User: The target is a VRR-NUC domain-containing protein from Enterococcus.

Target sequence: MILEKDVESYFKKQIEKKGAWCPKWESPGTRGVPDRLVFLPEGRITVVEMKRPKGGVVSKSQKKIAEKLRDLGHSVWHCYSKEEADWLINTFEEMGWLQ

Starting nanobody, numbered sequentially along the chain: DVQLQASGGGSVQAGGSLRLSCVASQNPFERFLLGWYRQVPGSQRERVALILGAHTSYAGSVEGRFTISRDNAKNSIYLQMNNLKPEDSAVYYCRASHGSEYWGQGTQVTVSS

Predicted starting complex, target first:
Amino acid sequence: MILEKDVESYFKKQIEKKGAWCPKWESPGTRGVPDRLVFLPEGRITVVEMKRPKGGVVSKSQKKIAEKLRDLGHSVWHCYSKEEADWLINTFEEMGWLQ
Amino acid sequence: DVQLQASGGGSVQAGGSLRLSCVASQNPFERFLLGWYRQVPGSQRERVALILGAHTSYAGSVEGRFTISRDNAKNSIYLQMNNLKPEDSAVYYCRASHGSEYWGQGTQVTVSS
């Protein structure tokens, strides 16, 4: 059984090996922020919401925050598995966002 | 499964323009890495342009001349190719990726001197 924290720990470890910094995003007073900020080389920032592989659901507050971020031109990624973490990291590499 | 159909290729003289289209069988596009690649016989496919959410990336050889875009309502991505050069001649393939990857069948672009 793979938990959300297992996917989160894997994503953080793997992307930080590639030159990113992936701290937890905590925002007291604001519900539904994504779990992780991702600071990428050359001043790029994105956000990733971790979900458990089975039964993971995007809440109403998470949807509202994601919409706000997207309206400002930011991408919000969801990551349900280690396989999706690998895909996401490879995708950032293909975009030229990682070392 | 996503099925992709590429079109818009053709023959043009150097300095000309073409617009490639790629229609996808389903949405959503926002979470996909979408792009155009090209291939000359005997070579590996090379990246031309990518779009991911609101972000784009271009190969250096086409930057400033080519523009990738998408229209989510039409399930389509486009490649506007301006100031074409003979070295741009290739089969152009569209790609969509989210976990799995899907490729169009390709459309030929031929640029004459």
């Amino acid at each position: 059984m793979i938990l959300e924290k297992d996917v989160e720990s894997y994503f953080k470890k793997q992307i930080e090996k590639k030159g990113a910094w992936c701290p937890k995003w905590e925002s007291p007073g604001t519900r539904g922020v994504p779990d992780r900020l991702v600071f990428l080389p050359e001043g790029r920032i994105t956000v990733v919401e971790m979900k458990r592989p089975k039964g993971g659901v995007v809440s109403k507050s998470q949807k509202k925050i994601a919409e706000k971020l997207r309206d400002l031109g930011h991408s919000v990624w969801h990551c349900y598995s280690k396989e999706e973490a690998d895909w996401l990291i490879n995708t950032f590499e293909e975009m030229g966002w990682l070392q | 499964d996503v099925q992709l159909q590429a079109s818009g290729g053709g023959s043009v003289q150097a300095g000309g323009s073409l617009r490639l289209s790629c229609v996808a069988s389903q949405n959503p596009f926002e979470r996909f890495l979408l792009g155009w690649y090209r291939q000359v016989p005997g070579s590996q496919r090379e990246r031309v342009a990518l779009i991911l959410g609101a972000h784009t990336s271009y190969a250096g050889s086409v930057e400033g001349r080519f523009t990738i875009s998408r229209d989510n309502a039409k399930n389509s991505i486009y490649l506007q190719m301006n100031n074409l050069k003979p070295e741009d001649s290739a089969v152009y393939y569209c790609r969509a990726s989210h976990g799995s990857e899907y490729w169009g069948q390709g459309t030929q672009v031929t640029v004459s001197s």

Model: All structures and outcomes discussed here are a structural model's predictions, plausible but unconfirmed by measurement.

User: What does L52W do in the binder's CDR2?

Model: L52W is expected to enhance affinity greatly, and this mutant becomes the working design. The leucine already lies against a hydrophobic patch formed by target W77, T91, F92, M95 and W97. Tryptophan keeps those contacts and also reaches W87 and L88 on the target's helix, so its broad ring probably fills the patch more completely. Nearby, binder H55 gains contact with target W77, while binder L33 loses contact with target M95.

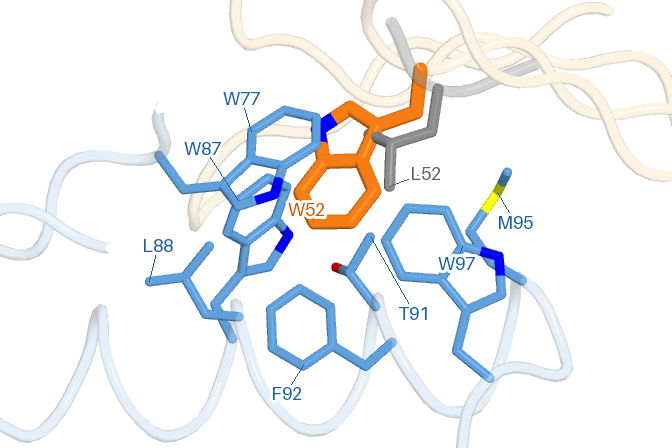
L52W is shown with the old side chain in gray, the new one in orange, and target W77, W87, L88, T91, F92, M95 and W97 in blue. Here and below, any dashes link polar atoms that lie close in one sampled model; a bond that most other predictions lack is treated as absent in the text.

User: What about G99W, in CDR3?

Model: G99W is expected to reduce affinity sharply, so it is dropped. Glycine only grazes target W87, whereas tryptophan rests against target E83 and E84. Added contact alone does not explain the loss, though such a bulky ring may fit poorly beside these acidic helix residues.

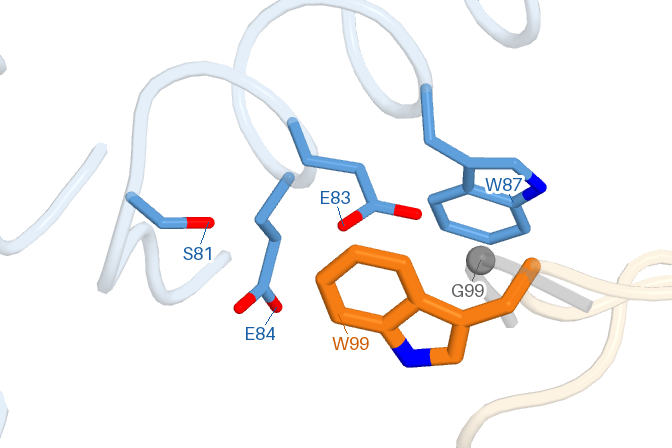
G99W is shown with target S81, E83, E84 and W87.

User: How does G53H fare in CDR2?

Model: Reduced affinity is expected from G53H, and the glycine stays. It makes only faint contact with target S75 and W77, while histidine settles against W77. The contacts give no clear cause; perhaps the loop needs glycine's flexibility or small size next to binder W52.

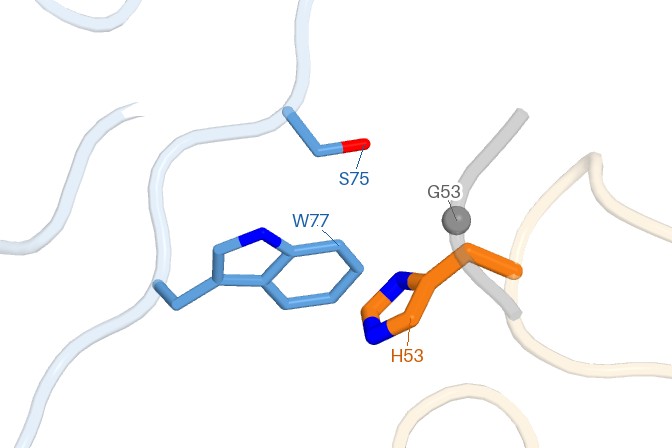
G53H appears beside target S75 and W77.

User: What happens with G99V?

Model: G99V is expected to enhance affinity, and it joins L52W in the working design. In place of glycine's glancing contact with target W87, valine sits against target E83 and E84. Elsewhere, binder S57 loses its hydrogen bond to the backbone of target M95. Tryptophan reaches the same glutamates with the opposite outcome, which suggests that this site accommodates a modest side chain better than a very large one.

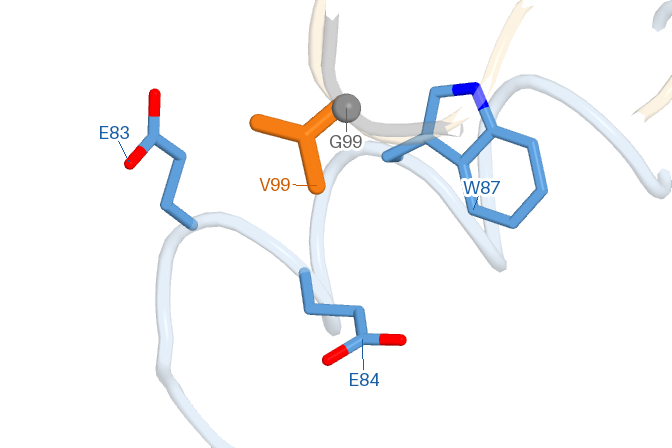
G99V is drawn with target E83, E84 and W87.

User: And S97Q, also in CDR3?

Model: S97Q is expected to reduce affinity, so serine is retained. The serine hydrogen-bonds to target W87, whereas the glutamine bonds to it through the binder's backbone. Binder H98 also gains a backbone hydrogen bond to target W87, and trades its hydrogen bond to target E84 for simple contact. The longer side chain may force a less favorable arrangement of the loop, though no single contact can be blamed.

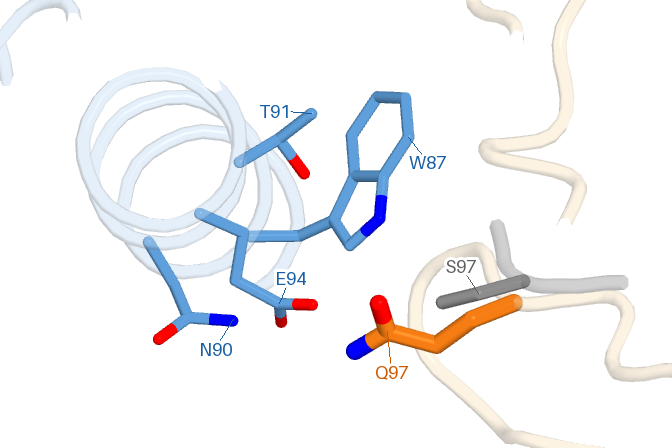
S97Q is shown near target W87, N90, T91 and E94.

User: What does R31E do in CDR1?

Model: R31E is expected to leave affinity about the same and is not carried forward. Arginine just brushes target H78, Y80 and W87. Glutamate lies against target W77 and H78, hydrogen-bonding to both the side chain and backbone of H78. Binder V99 also gains contact with target W87, but binder H98 loses its hydrogen bond to target E84. The gains may be offset by that loss or by the cost of stripping water from the glutamate.

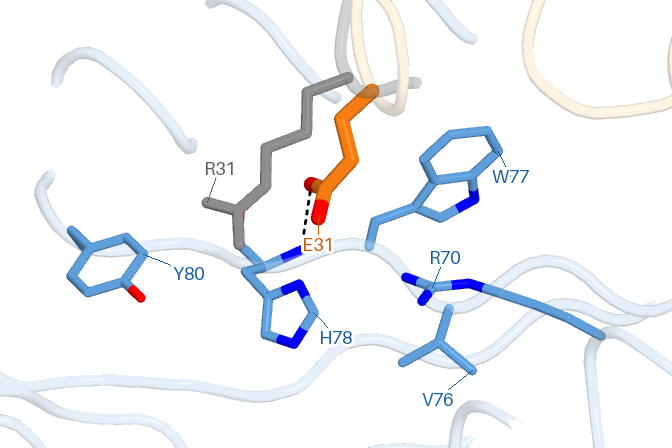
R31E appears with target R70, V76, W77, H78 and Y80.

User: How does V99P compare with the working design?

Model: Little change in affinity is expected from V99P, so valine stays. Proline leans on target W87 instead of E83 and E84. Binder R31 gains contact and a hydrogen bond with target H78, while the hydrogen bond from binder H98 to target E84 disappears. These arrangements appear to be worth about the same.

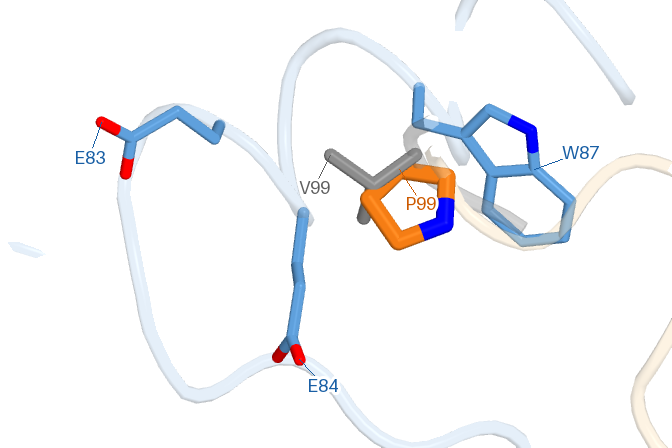
V99P is shown beside target E83, E84 and W87.

User: And V99L?

Model: With V99L, expected affinity is essentially unchanged, and the working design keeps valine. Leucine preserves the contacts with target E83 and E84 and extends to W87. There seems to be room for a somewhat longer aliphatic side chain, but no clear reward for it.

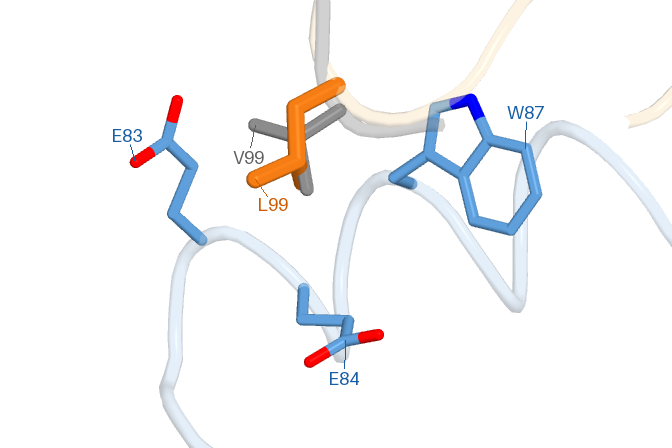
V99L is drawn alongside target E83, E84 and W87.

User: What is the effect of W52N?

Model: W52N is expected to reduce affinity greatly and is set aside. Tryptophan spans target W77, W87, L88, T91, F92, M95 and W97, but asparagine reaches only W77. Binder H55 also loses contact with target W77, and binder H98 its hydrogen bond to target E84, although binder L33 regains target M95. A small polar amide probably leaves much of the hydrophobic patch poorly covered.

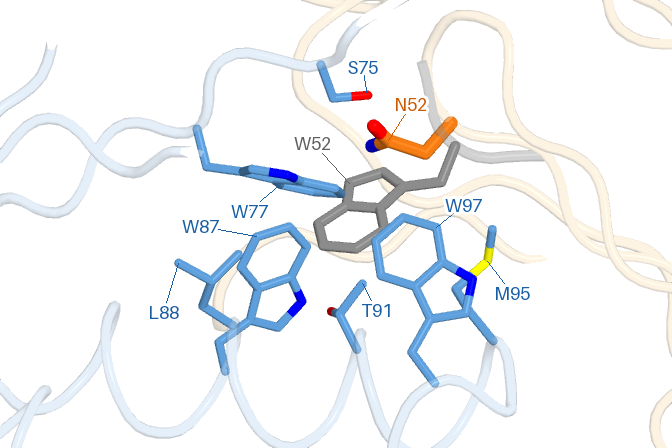
W52N is shown among target S75, W77, W87, L88, T91, M95 and W97.

User: What about W52Q?

Model: A large reduction in affinity is also expected for W52Q, so tryptophan remains. Of the patch covered by the ring, glutamine contacts only target W77, and binder H55 again loses that residue. Binder S97 gains a backbone hydrogen bond to target W87, and binder H98 touches target E84 without hydrogen-bonding to it. A longer amide is apparently no substitute for a broad nonpolar surface.

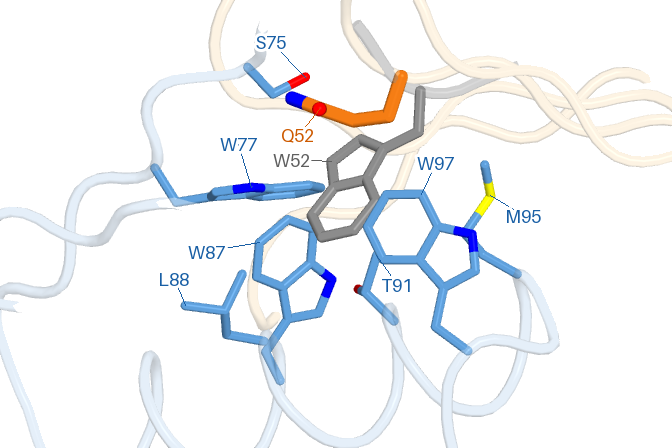
W52Q appears among target S75, W77, W87, L88, T91, M95 and W97.

User: How does S57V fare in CDR2?

Model: S57V is expected to have little effect on affinity and is not adopted. Valine rests against target M95 as serine does, and binder R47 gains a hydrogen bond to the backbone of target E94. The serine hydroxyl therefore seems dispensable in the working design.

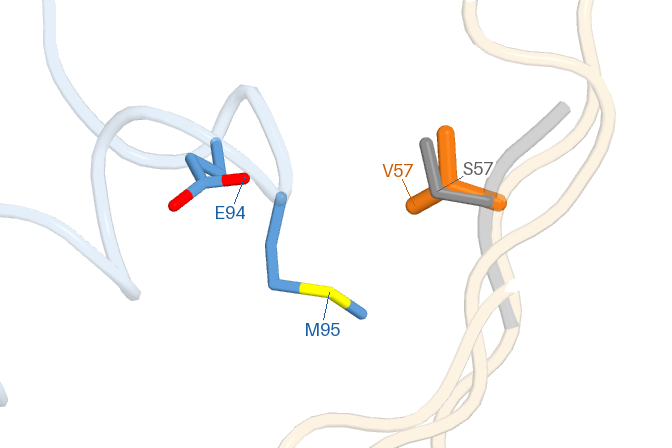
S57V is shown with target E94 and M95.

User: And S57D?

Model: S57D is expected to reduce affinity substantially, so it is discarded. Serine's contact with target M95 is lost, and aspartate finds no lasting partner on the target. Its negative charge is a likely cause, since it would be poorly suited to the neighborhood of the target's nonpolar M95 and acidic E94.

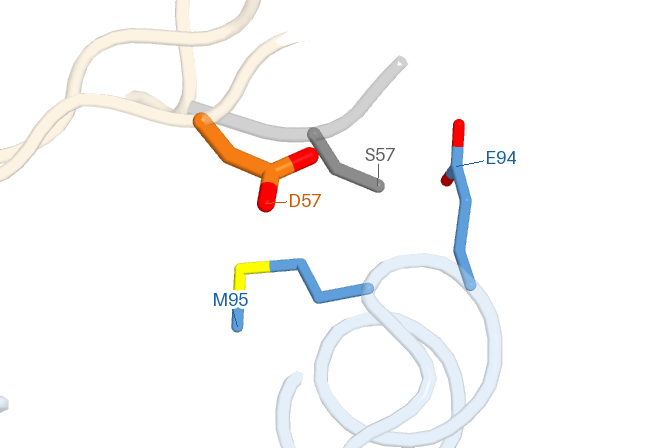
S57D is drawn near target E94 and M95.

User: What does S57H do?

Model: Affinity is expected to stay about level with S57H, and serine is kept. Histidine maintains the contact with target M95 and adds a hydrogen bond to its backbone, while binder L33 loses contact with target E94. The ring seems to fit, but the exchange brings no evident advantage.

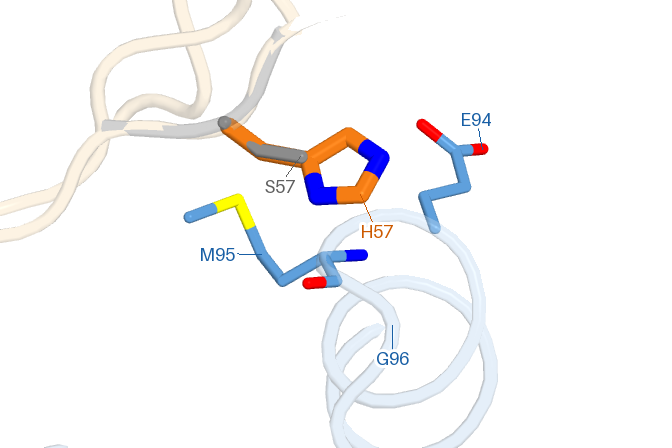
S57H appears beside target E94, M95 and G96.

User: What happens with L33S, in CDR1?

Model: L33S is expected to be roughly neutral for affinity, and the working design keeps leucine. Leucine lies against target T91 and E94, whereas serine only skims target W87 and T91. Binder S57 recovers its hydrogen bond to the backbone of target M95. Either the leucine's contacts contribute little, or that bond helps make up for them.

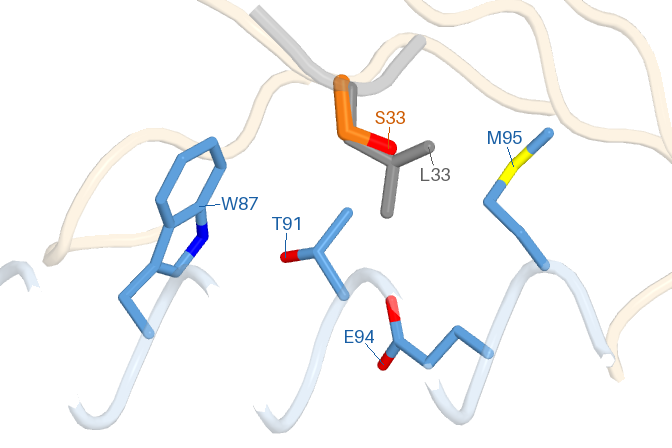
L33S is shown with target W87, T91, E94 and M95.

User: How about L33Q?

Model: L33Q is expected to reduce affinity markedly and is not kept. Glutamine contacts target W87 and T91 in place of leucine's T91 and E94, and the nanobody shifts its position on the target. Since serine is tolerated, polarity alone is an unlikely explanation. A longer polar side chain may be hard to accommodate without disturbing the surrounding interface.

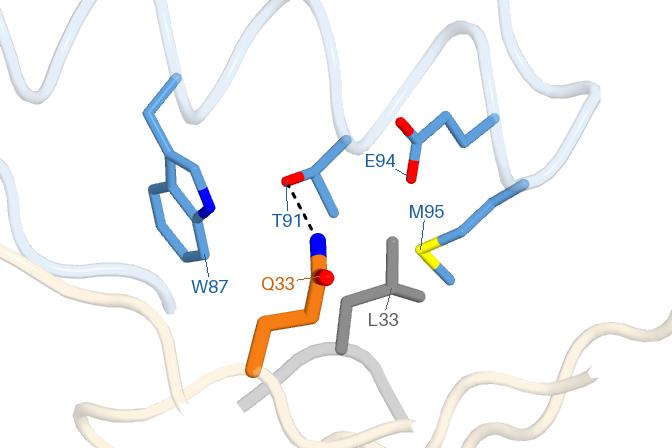
L33Q is drawn with target W87, T91, E94 and M95.

User: What does W52L do to the working design?

Model: W52L is expected to reduce affinity, so tryptophan stays. The original leucine still contacts target W77, T91, F92, M95 and W97, but gives up W87 and L88. Binder H55 loses its hydrogen bond to target S75 and its contact with target W77, and binder H98 no longer bonds to target E84. The predicted penalty is smaller than for either amide, consistent with this position rewarding hydrophobic coverage.

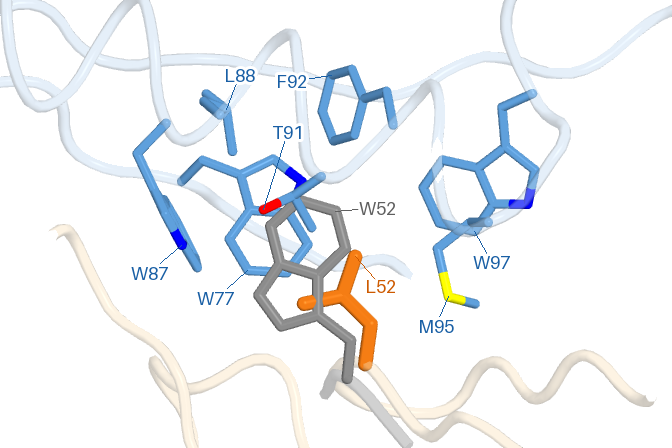
W52L is shown among target W77, W87, L88, T91, F92, M95 and W97.

User: And S57W?

Model: No appreciable change in affinity is expected from S57W, and serine remains. Tryptophan contacts target M95 just as serine does, while binder R47 gains a hydrogen bond to the backbone of target E94. With valine, histidine and tryptophan all tolerated but aspartate disfavored, charge seems to matter more than size here.

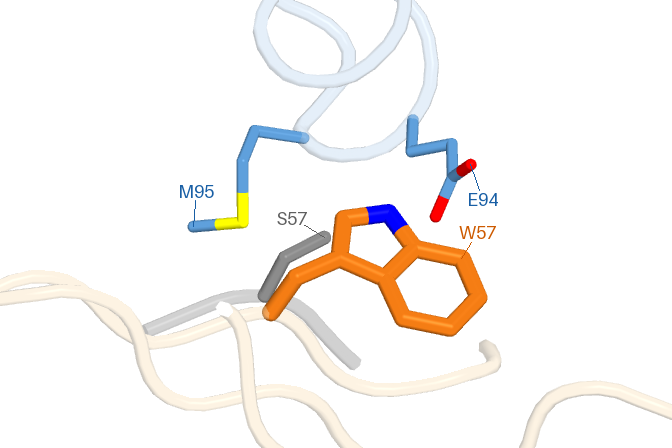
S57W appears next to target E94 and M95.

User: Which design comes out best overall, and what does this target want from a binder?

Model: The best design carries L52W and G99V, which together are expected to enhance affinity greatly over the starting nanobody. Its interface is predicted with confidence.

Final sequence: DVQLQASGGGSVQAGGSLRLSCVASQNPFERFLLGWYRQVPGSQRERVALIWGAHTSYAGSVEGRFTISRDNAKNSIYLQMNNLKPEDSAVYYCRASHVSEYWGQGTQVTVSS

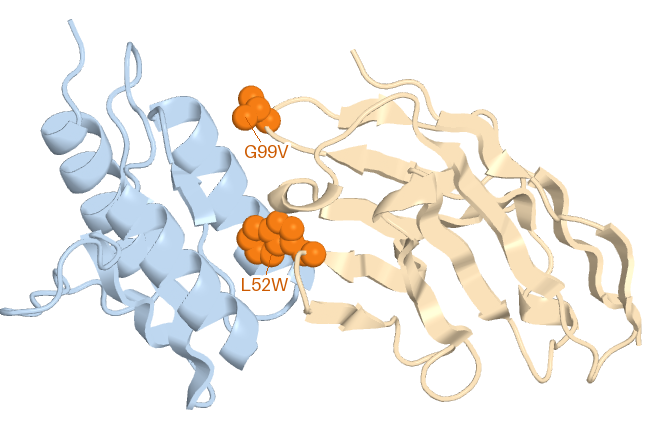
The whole final complex is shown with the target in pale blue, the binder in pale orange, and the side chains introduced by L52W and G99V as orange spheres.

Above all, the predictions favor a large hydrophobic side chain at binder position 52, covering target W77, W87, L88, T91, F92, M95 and W97. Tryptophan does best among the residues tried, leucine is intermediate, and asparagine and glutamine fall far behind. At binder position 99, near target E83, E84 and W87, they favor a moderately sized nonpolar residue, with valine, proline and leucine about equal.

Around these positions, target E94 is modelled with a hydrogen bond from binder Y37 and a salt bridge from binder R95. Binder L50 lies against target E94 and M95, binder H55 meets target S75, W77 and W97, and binder H98 engages target E84 and W87. None of these binder residues is mutated, so their individual importance is untested.

Elsewhere on the binder, the predictions favor keeping glycine over histidine at 53 and serine over glutamine at 97, and avoiding tryptophan at 99, aspartate at 57 and glutamine at 33. They allow uncharged residues of varied size at 57, arginine or glutamate at 31, and leucine or serine at 33. Extra contacts at these surrounding positions often bring no predicted gain in affinity, and the clearest benefit comes with fuller coverage of the target's hydrophobic patch.